# Fitting a helical minibinder to ribonuclease VapC

A tyrosine sat on one of the helices of the bacterial ribonuclease VapC, offering a binder both an aromatic face and a polar tip. Around it lay a tryptophan, several leucines and alanines, and a border of arginines and glutamates. This surface was the target for a 66-residue minibinder. All structures and changes in binding described here were computed, and none was measured.

Target sequence: MILVDSSGWIEYLVNGPHARRFARYLEGREPLLISAIEVYEVYKVIRRDLSEERAVEAVSALRRATIAPVDESLALEAADVSLAHGLAMADSLVYATARQHRAKLVTADADFEGLPEAIVVR

Starting binder sequence: MPIIFELLLILMDSKNPKTQEWLVEKLRALADEAERRGDHEDAAAYRRALANAEARYRRDREEARQ

In silico complex, binder last:
Amino acid sequence: MILVDSSGWIEYLVNGPHARRFARYLEGREPLLISAIEVYEVYKVIRRDLSEERAVEAVSALRRATIAPVDESLALEAADVSLAHGLAMADSLVYATARQHRAKLVTADADFEGLPEAIVVR
Amino acid sequence: MPIIFELLLILMDSKNPKTQEWLVEKLRALADEAERRGDHEDAAAYRRALANAEARYRRDREEARQ
């Protein structure tokens, strides 16, 4: 199971400079884990670039994966991760989500370099 | 069919010519990869979407010239 962070989803959907590096994970057969942060960012990008109707359809498509909500248990773990590793709130929520589901985090953000179960793509 | 295919179909509504061109290239690559794997059902779905993306791109290019 893999969690591609929100920046990886956005790079892929807008064909950004790093889109190819995320394509191998998003187009692969490994089961996807999606945090509430990714749901937020995918909805926002599609709503901005196309329409609310298409953004709702995009979120509906994401429900075919495992979607992890933010609950109290996750919030507490994310806060601990934030303090231990100096991660911003969104990053700590994403990393904590990956840890609770024993998923590998796929990201281009160097702030995750060296963290357990983090794959920093170049 | 992967989740990303449904998202690519949604992106076909884009009027941005760079997005349209990228979708054509992406759908072709996905179709070719599915054929290499022997996933004929997937390959057929990708090729149908590719044809639609190409037709949409050509149509929108012609309208932009008017």
């Amino acid at each position: 199971m893999i969690l591609v962070d929100s920046s990886g989803w956005i790079e892929y959907l807008v064909n950004g400079p790093h889109a190819r590096r995320f394509a191998r994970y998003l187009e692969g057969r490994e089961p996807l884990l999606i945090s509430a942060i990714e749901v937020y960012e995918v909805y926002k990008v599609i709503r901005r670039d196309l329409s609310e109707e298409r953004a709702v359809e995009a979120v509906s498509a994401l429900r075919r994966a495992t979607i992890a909500p933010v609950d109290e248990s996750l919030a507490l773990e994310a806060a601990d991760v934030s303090l231990a590793h100096g991660l911003a709130m969104a990053d700590s929520l994403v990393y904590a989500t990956a840890r609770q589901h024993r998923a590998k985090l796929v990201t281009a953000d160097a702030d995750f370099e060296g963290l357990p179960e983090a794959i920093v793509v170049r | 069919m992967p989740i990303i295919f449904e998202l690519l179909l949604i992106l076909m509504d884009s009027k941005n010519p760079k997005t349209q061109e990228w979708l054509v290239e992406k759908l072709r690559a996905l179709a070719d990869e599915a054929e290499r794997r022997g996933d004929h059902e997937d390959a057929a779905a990708y090729r149908r979407a590719l044809a639609n993306a190409e037709a949409r791109y050509r149509r929108d290019r012609e309208e932009a010239r008017q």

In the starting model, the binder's first helix laid I3, L7, I10 and L11 against the target, while its E6 and D13 formed salt bridges with target R64 and R54. From the second helix, binder W22 and K26 met the tyrosine, target Y12. Each trial mutated the best binder so far, called the reference, and was compared with it.

## Trial 1: L11Y/D13Y

Prediction placed L11Y/D13Y far below the reference. Binder L11 had rested against target L13, and binder D13 had paired with target R54. The variant could not be positioned reliably, so its contacts were unknown. A bulky ring may have crowded the leucine contact, or the loss of the acidic partner for R54 may have mattered, but the two mutations could not be separated.

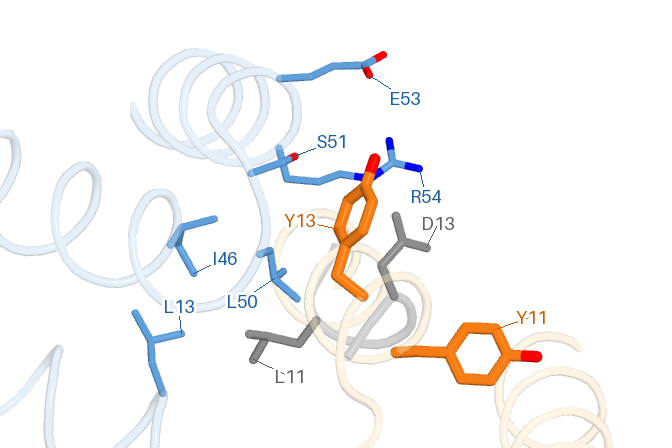
L11Y/D13Y laid onto the earlier design's pose near target L13, L50 and R54, with old side chains gray, new ones orange and target residues blue. Only one of the repeated predictions is pictured each time, with dashes for its possible hydrogen bonds; the description keeps to bonds found in a majority of the models.

## Trial 2: W22F

In a word, the prediction for W22F was worse, and by a wide margin. Binder W22 had lain against target Y12 and N15 and formed a hydrogen bond with N15. Phenylalanine still touched both but, lacking the indole NH, made no such bond. Binder L30 also lost contact with target E27. An aromatic ring alone was apparently insufficient here.

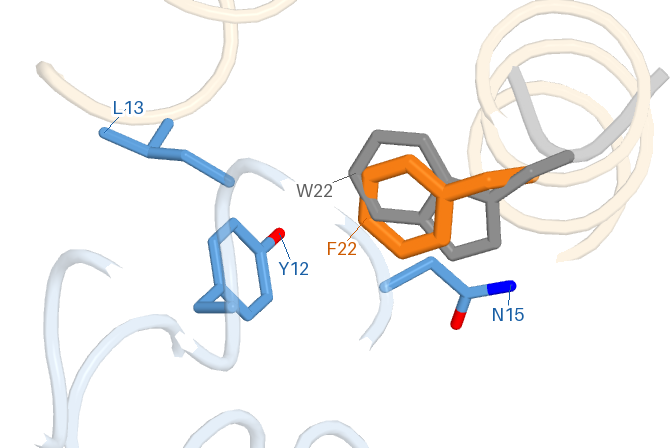
W22F beside target Y12, L13 and N15.

## Trial 3: I3K/D13A

The expected effect of I3K/D13A on affinity was strongly detrimental. Binder I3 had sat against target L62, R64 and A65, and the model gave no dependable placement for the variant. Lysine would bring a positive charge to a largely nonpolar patch beside an arginine, while alanine could not keep binder D13's salt bridge to target R54. Either could have been responsible.

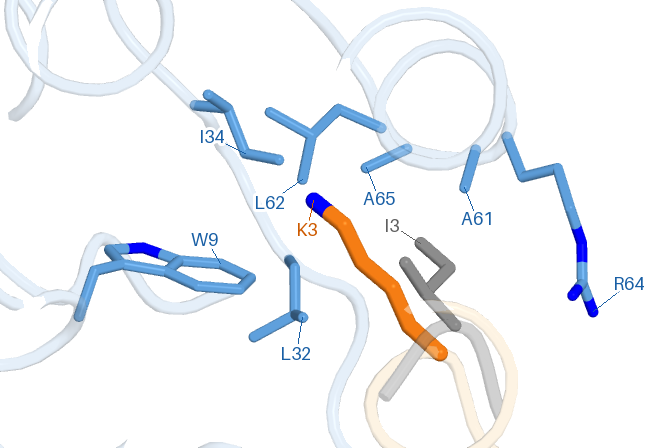
I3K laid onto the earlier design's pose, near target W9, L62, R64 and A65.

## Trial 4: L23V

Modelling placed L23V above the reference, and it became the new reference. Neither leucine nor valine at this position in the second helix touched the target consistently.

Elsewhere, binder M1 gained contact with target E27, binder P2 met target R64, and binder K18 gained a backbone hydrogen bond with target N15. In exchange, M1 lost its backbone hydrogen bond with R64, binder E6 no longer lay against that arginine, and binder L7 left target L13. The smaller side chain may have altered how the helices settled together, though the contacts did not clearly explain the gain.

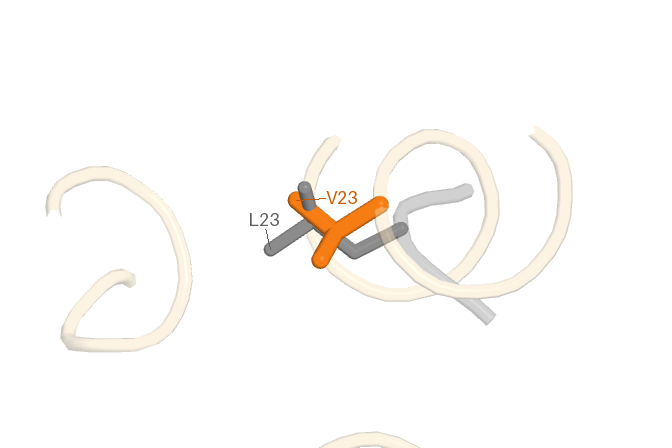
L23V, with no target residue close enough to be drawn.

## Trial 5: I3A/S14D

The short verdict on I3A/S14D was much weaker predicted binding. Binder I3 now lay against target A61, R64 and A65, and binder S14, in the loop after the first helix, only grazed target L50. No trustworthy pose emerged for the variant. Alanine would leave much of the isoleucine's space empty, and aspartate would put a charge near a leucine, so both were plausible causes.

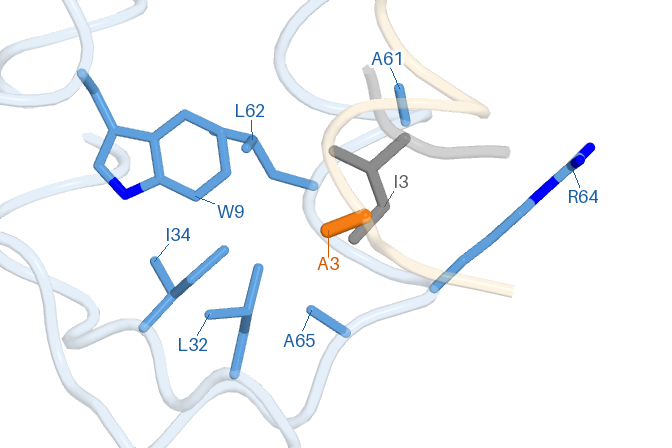
I3A near target A61, L62, R64 and A65.

## Trial 6: E6Q/L7V

For E6Q/L7V, the computed effect on affinity was severely detrimental. Glutamine kept binder E6's contact with target A61 but, being neutral, lost the salt bridge to target R64. Binder L7 had reached target W9 and A58, whereas the shorter valine merely brushed target L13. A charge pair and a hydrophobic contact thus disappeared together, and their shares of the loss were unknown.

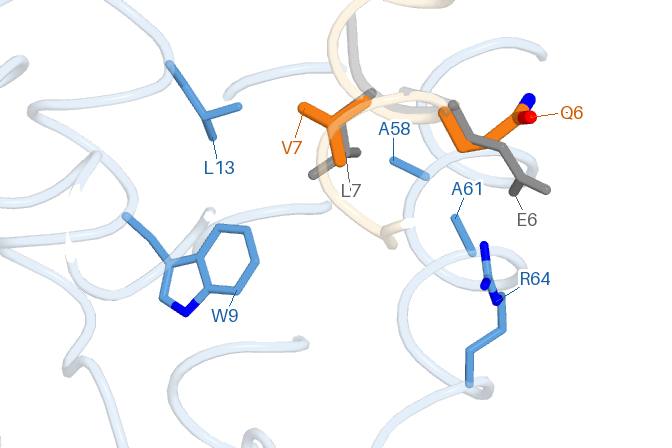
E6Q/L7V facing target W9, L13, A58, A61 and R64.

## Trial 7: I10L/E25R

The calculation put I10L/E25R well beneath the reference, a large loss. Leucine kept the same neighbours as binder I10, namely target R54, E57 and A58. Binder E25, however, had formed a salt bridge with target R20 in this reference, and its replacement only skimmed target N15. Binder K18 also lost its backbone bond with N15. Reversing a charge opposite an arginine was the more evident problem, although a cost from leucine's different shape could not be excluded.

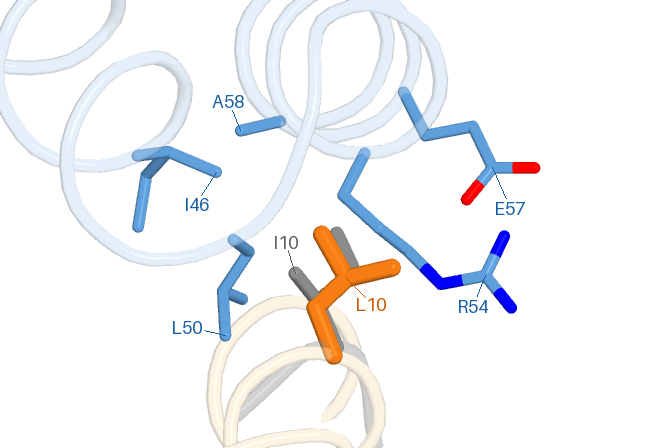
I10L beside target R54, E57 and A58.

## Trial 8: E6Y

Summed up in a word, E6Y was predicted to be worse. Tyrosine lay along target R64 and formed a hydrogen bond with it, but gave up glutamate's salt bridge and its contact with target A61. Binder M1 and P2 also lost their contacts with target E27 and R64, respectively. As with glutamine, a neutral polar side chain seemed an incomplete substitute for an acid beside this arginine.

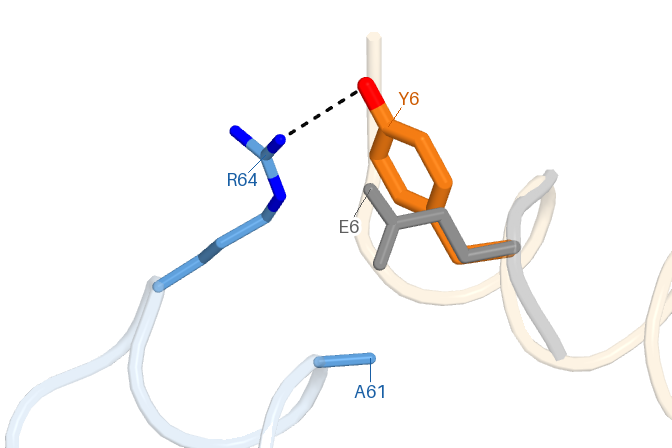
E6Y beside target A61 and R64.

## Trial 9: L7V/E25R

The predicted effect of L7V/E25R on affinity was heavily detrimental. The mutations shortened the binder side chain that met target W9 and A58 and reversed the charge facing target R20, and the variant's position on the target was left uncertain. Each had already appeared in a poor pair, but neither had been tried alone, so the evidence against each remained indirect.

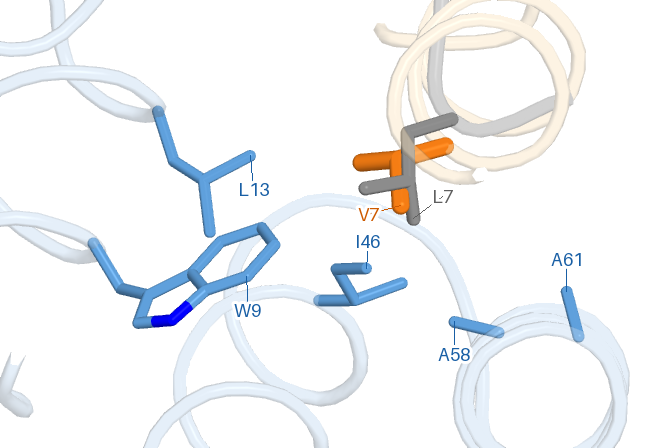
L7V near target W9, L13, A58 and A61.

## Trial 10: P2A

In the computed ranking, P2A stood about level with the reference and was not carried forward. Alanine touched target R64 just as proline had. This position near the binder's N terminus evidently did not need the proline ring.

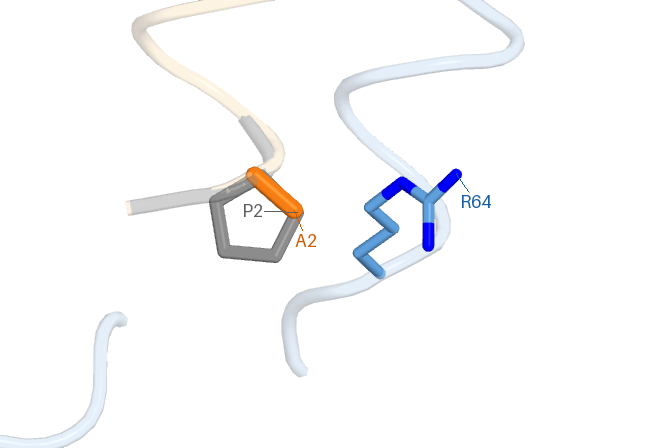
P2A beside target R64.

## Trial 11: W22F

The verdict on W22F, now made in the L23V background, was again far worse predicted binding. Here binder W22 had donated a hydrogen bond to the backbone of target Y12 and contacted target Y12, N15, A19 and R20. Phenylalanine retained only the contacts with Y12 and N15. The bonding partner differed between backgrounds, but losing the indole was costly in both, which suggested a need for its donor, its larger surface, or both.

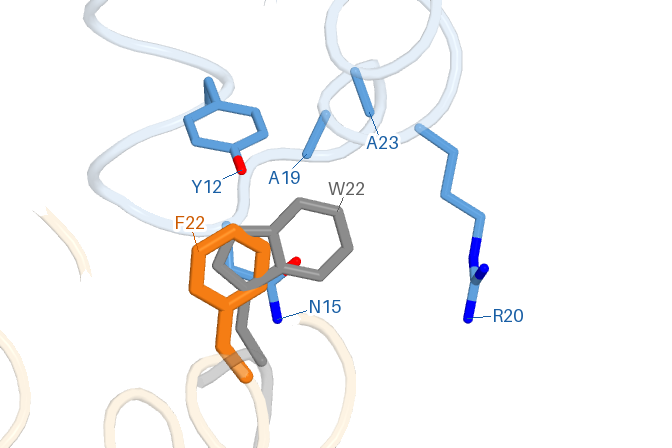
W22F among target Y12, N15, A19 and R20.

## Trial 12: S14Y

The modelled effect of S14Y on affinity was detrimental. Where serine had scarcely reached target L50, tyrosine lay against target D49 and L50 and formed a hydrogen bond with D49. Binder L7 and D13 also gained contacts, with target L13 and L50, respectively. These additions did not explain the decline, and they showed that a larger interface need not rank higher.

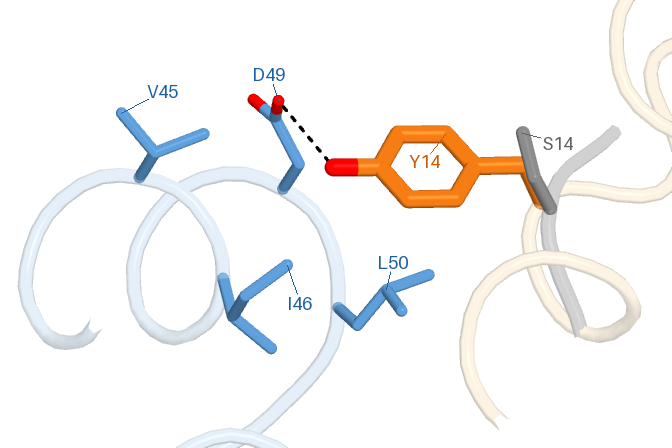
S14Y near target I46, D49 and L50.

## Trial 13: K26R/A29D

Prediction put K26R/A29D above the reference, so both mutations were carried forward. Arginine preserved binder K26's salt bridge with target E27 and added contact with target Y12. Position 29 had no persistent contact with the target as either alanine or aspartate.

Binder L8 also met target Y12, and binder L30 regained target E27, while the M1, P2 and K18 contacts acquired in trial 4 disappeared. Arginine's broad, flat guanidinium group can lie against an aromatic ring while pairing with an acid, which may have helped. A contribution from A29D remained possible.

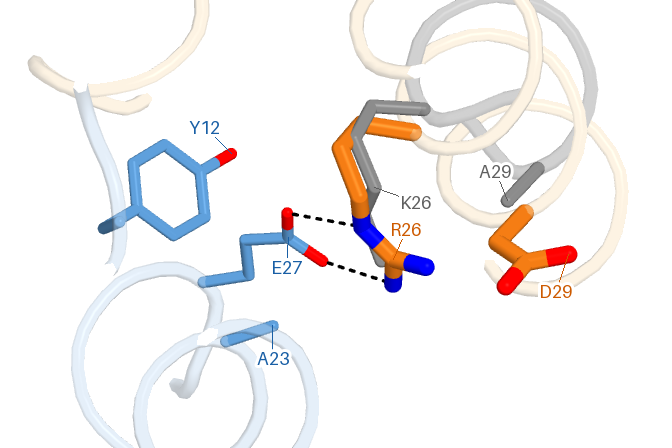
K26R/A29D with target Y12, A23 and E27.

## Trial 14: I3L/I4N

The word for I3L/I4N was neutral, as predicted binding stayed about the same, and the reference was retained. Leucine kept binder I3's contacts with target A61, L62 and R64 but missed A65. Binder I4 had touched target Y12, L26 and E27, whereas asparagine touched only E27.

Binder L8 left target Y12, but binder W22 and R26 reached target A23, and binder K18 recovered its backbone bond with target N15. These gains may have offset the losses. Unlike lysine or alanine, leucine also preserved the hydrophobic bulk at position 3.

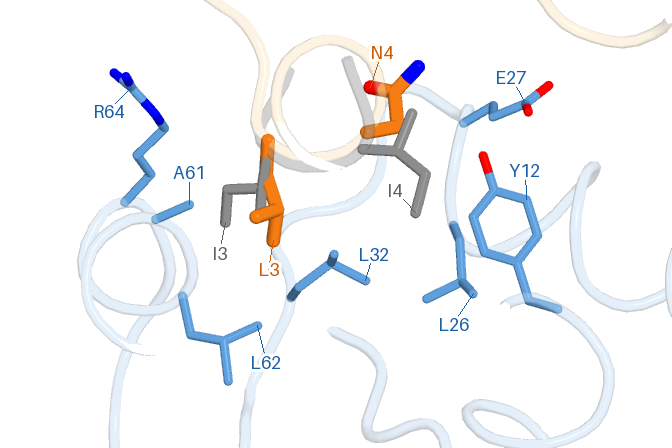
I3L/I4N near target Y12, L26, E27, A61, L62 and R64.

## Trial 15: I10V/L30Q

Essentially no effect on affinity was expected from I10V/L30Q, and the pair was not adopted. Valine kept binder I10's contacts with target R54 and E57 and exchanged target A58 for I46. Glutamine stayed against target E27, as binder L30 had, and added a hydrogen bond to it. Binder K18 again bonded to target N15 through the backbone. Both positions appeared to allow some latitude, at least in combination.

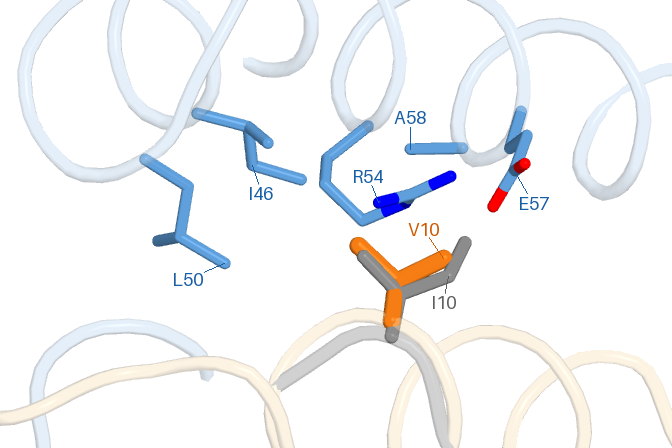
I10V near target I46, R54, E57 and A58.

## Trial 16: L7A

Modelling placed L7A far below the reference, which therefore stood. Alanine lost leucine's contacts with target W9 and A58, touching target A61 instead, and the binder shifted on the target. Binder I10 now met target S60 and R64, and binder S14 formed a hydrogen bond with target E57. Meanwhile, binder I3, E6 and L8 lost target L62, A61 and Y12, respectively. Taken with the valine variants, this single mutation suggested that leucine's reach held the first helix in register.

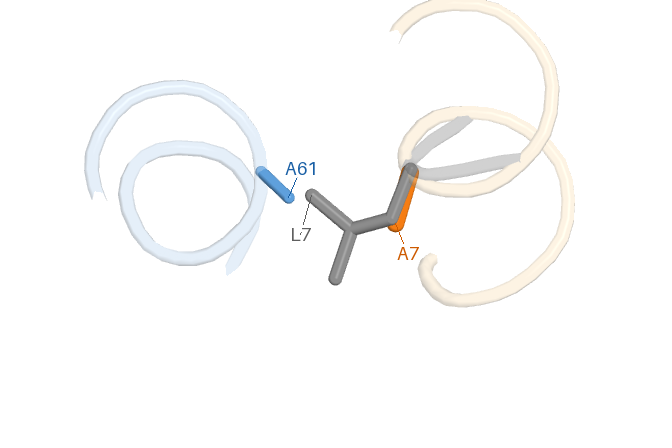
L7A near target A61, with the old binder laid onto the new pose.

## The resulting design

The best design came from trial 13 and carried L23V, K26R and A29D. It was predicted to bind far better than the starting design, and its interface was modelled with confidence.

Final binder sequence: MPIIFELLLILMDSKNPKTQEWVVERLRDLADEAERRGDHEDAAAYRRALANAEARYRRDREEARQ

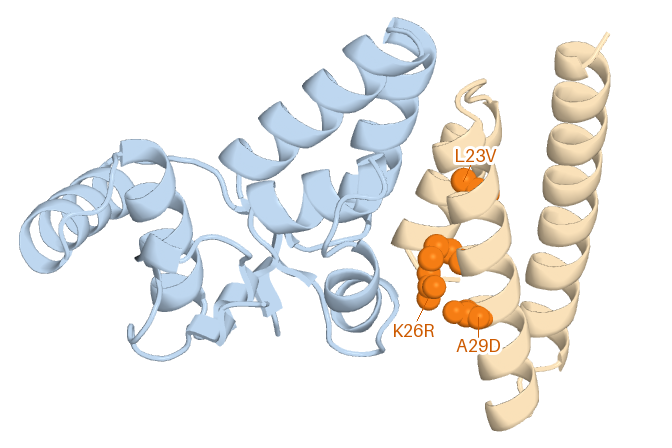
The whole final complex, with the target pale blue, the binder pale orange and the side chains that differ from the start shown as orange spheres.

## What the target wanted from a binder

The predictions favored two hydrophobic anchors, each supported by single mutations: leucine at binder position 7, reaching target W9 and A58, and tryptophan at position 22, lying against target Y12 and donating a hydrogen bond. Paired mutations suggested a sizeable aliphatic residue at position 3, against target A61 and L62, and allowed isoleucine or valine at position 10.

Around these, the predictions favored complementary charges: acids at binder positions 6, 13 and 25, near target R64, R54 and R20, and arginine at position 26, between target Y12 and E27. Only position 6 was tested alone, and its salt bridge was absent from the final model. Binder positions 2, 4 and 30 appeared more permissive, and valine at position 23 helped without a lasting target contact.

The changes to avoid, by these predictions, were shrinking either anchor, placing tyrosine at binder position 6 or 14 and, less certainly, putting a positive charge at position 3 or 25 or removing the acid at position 13.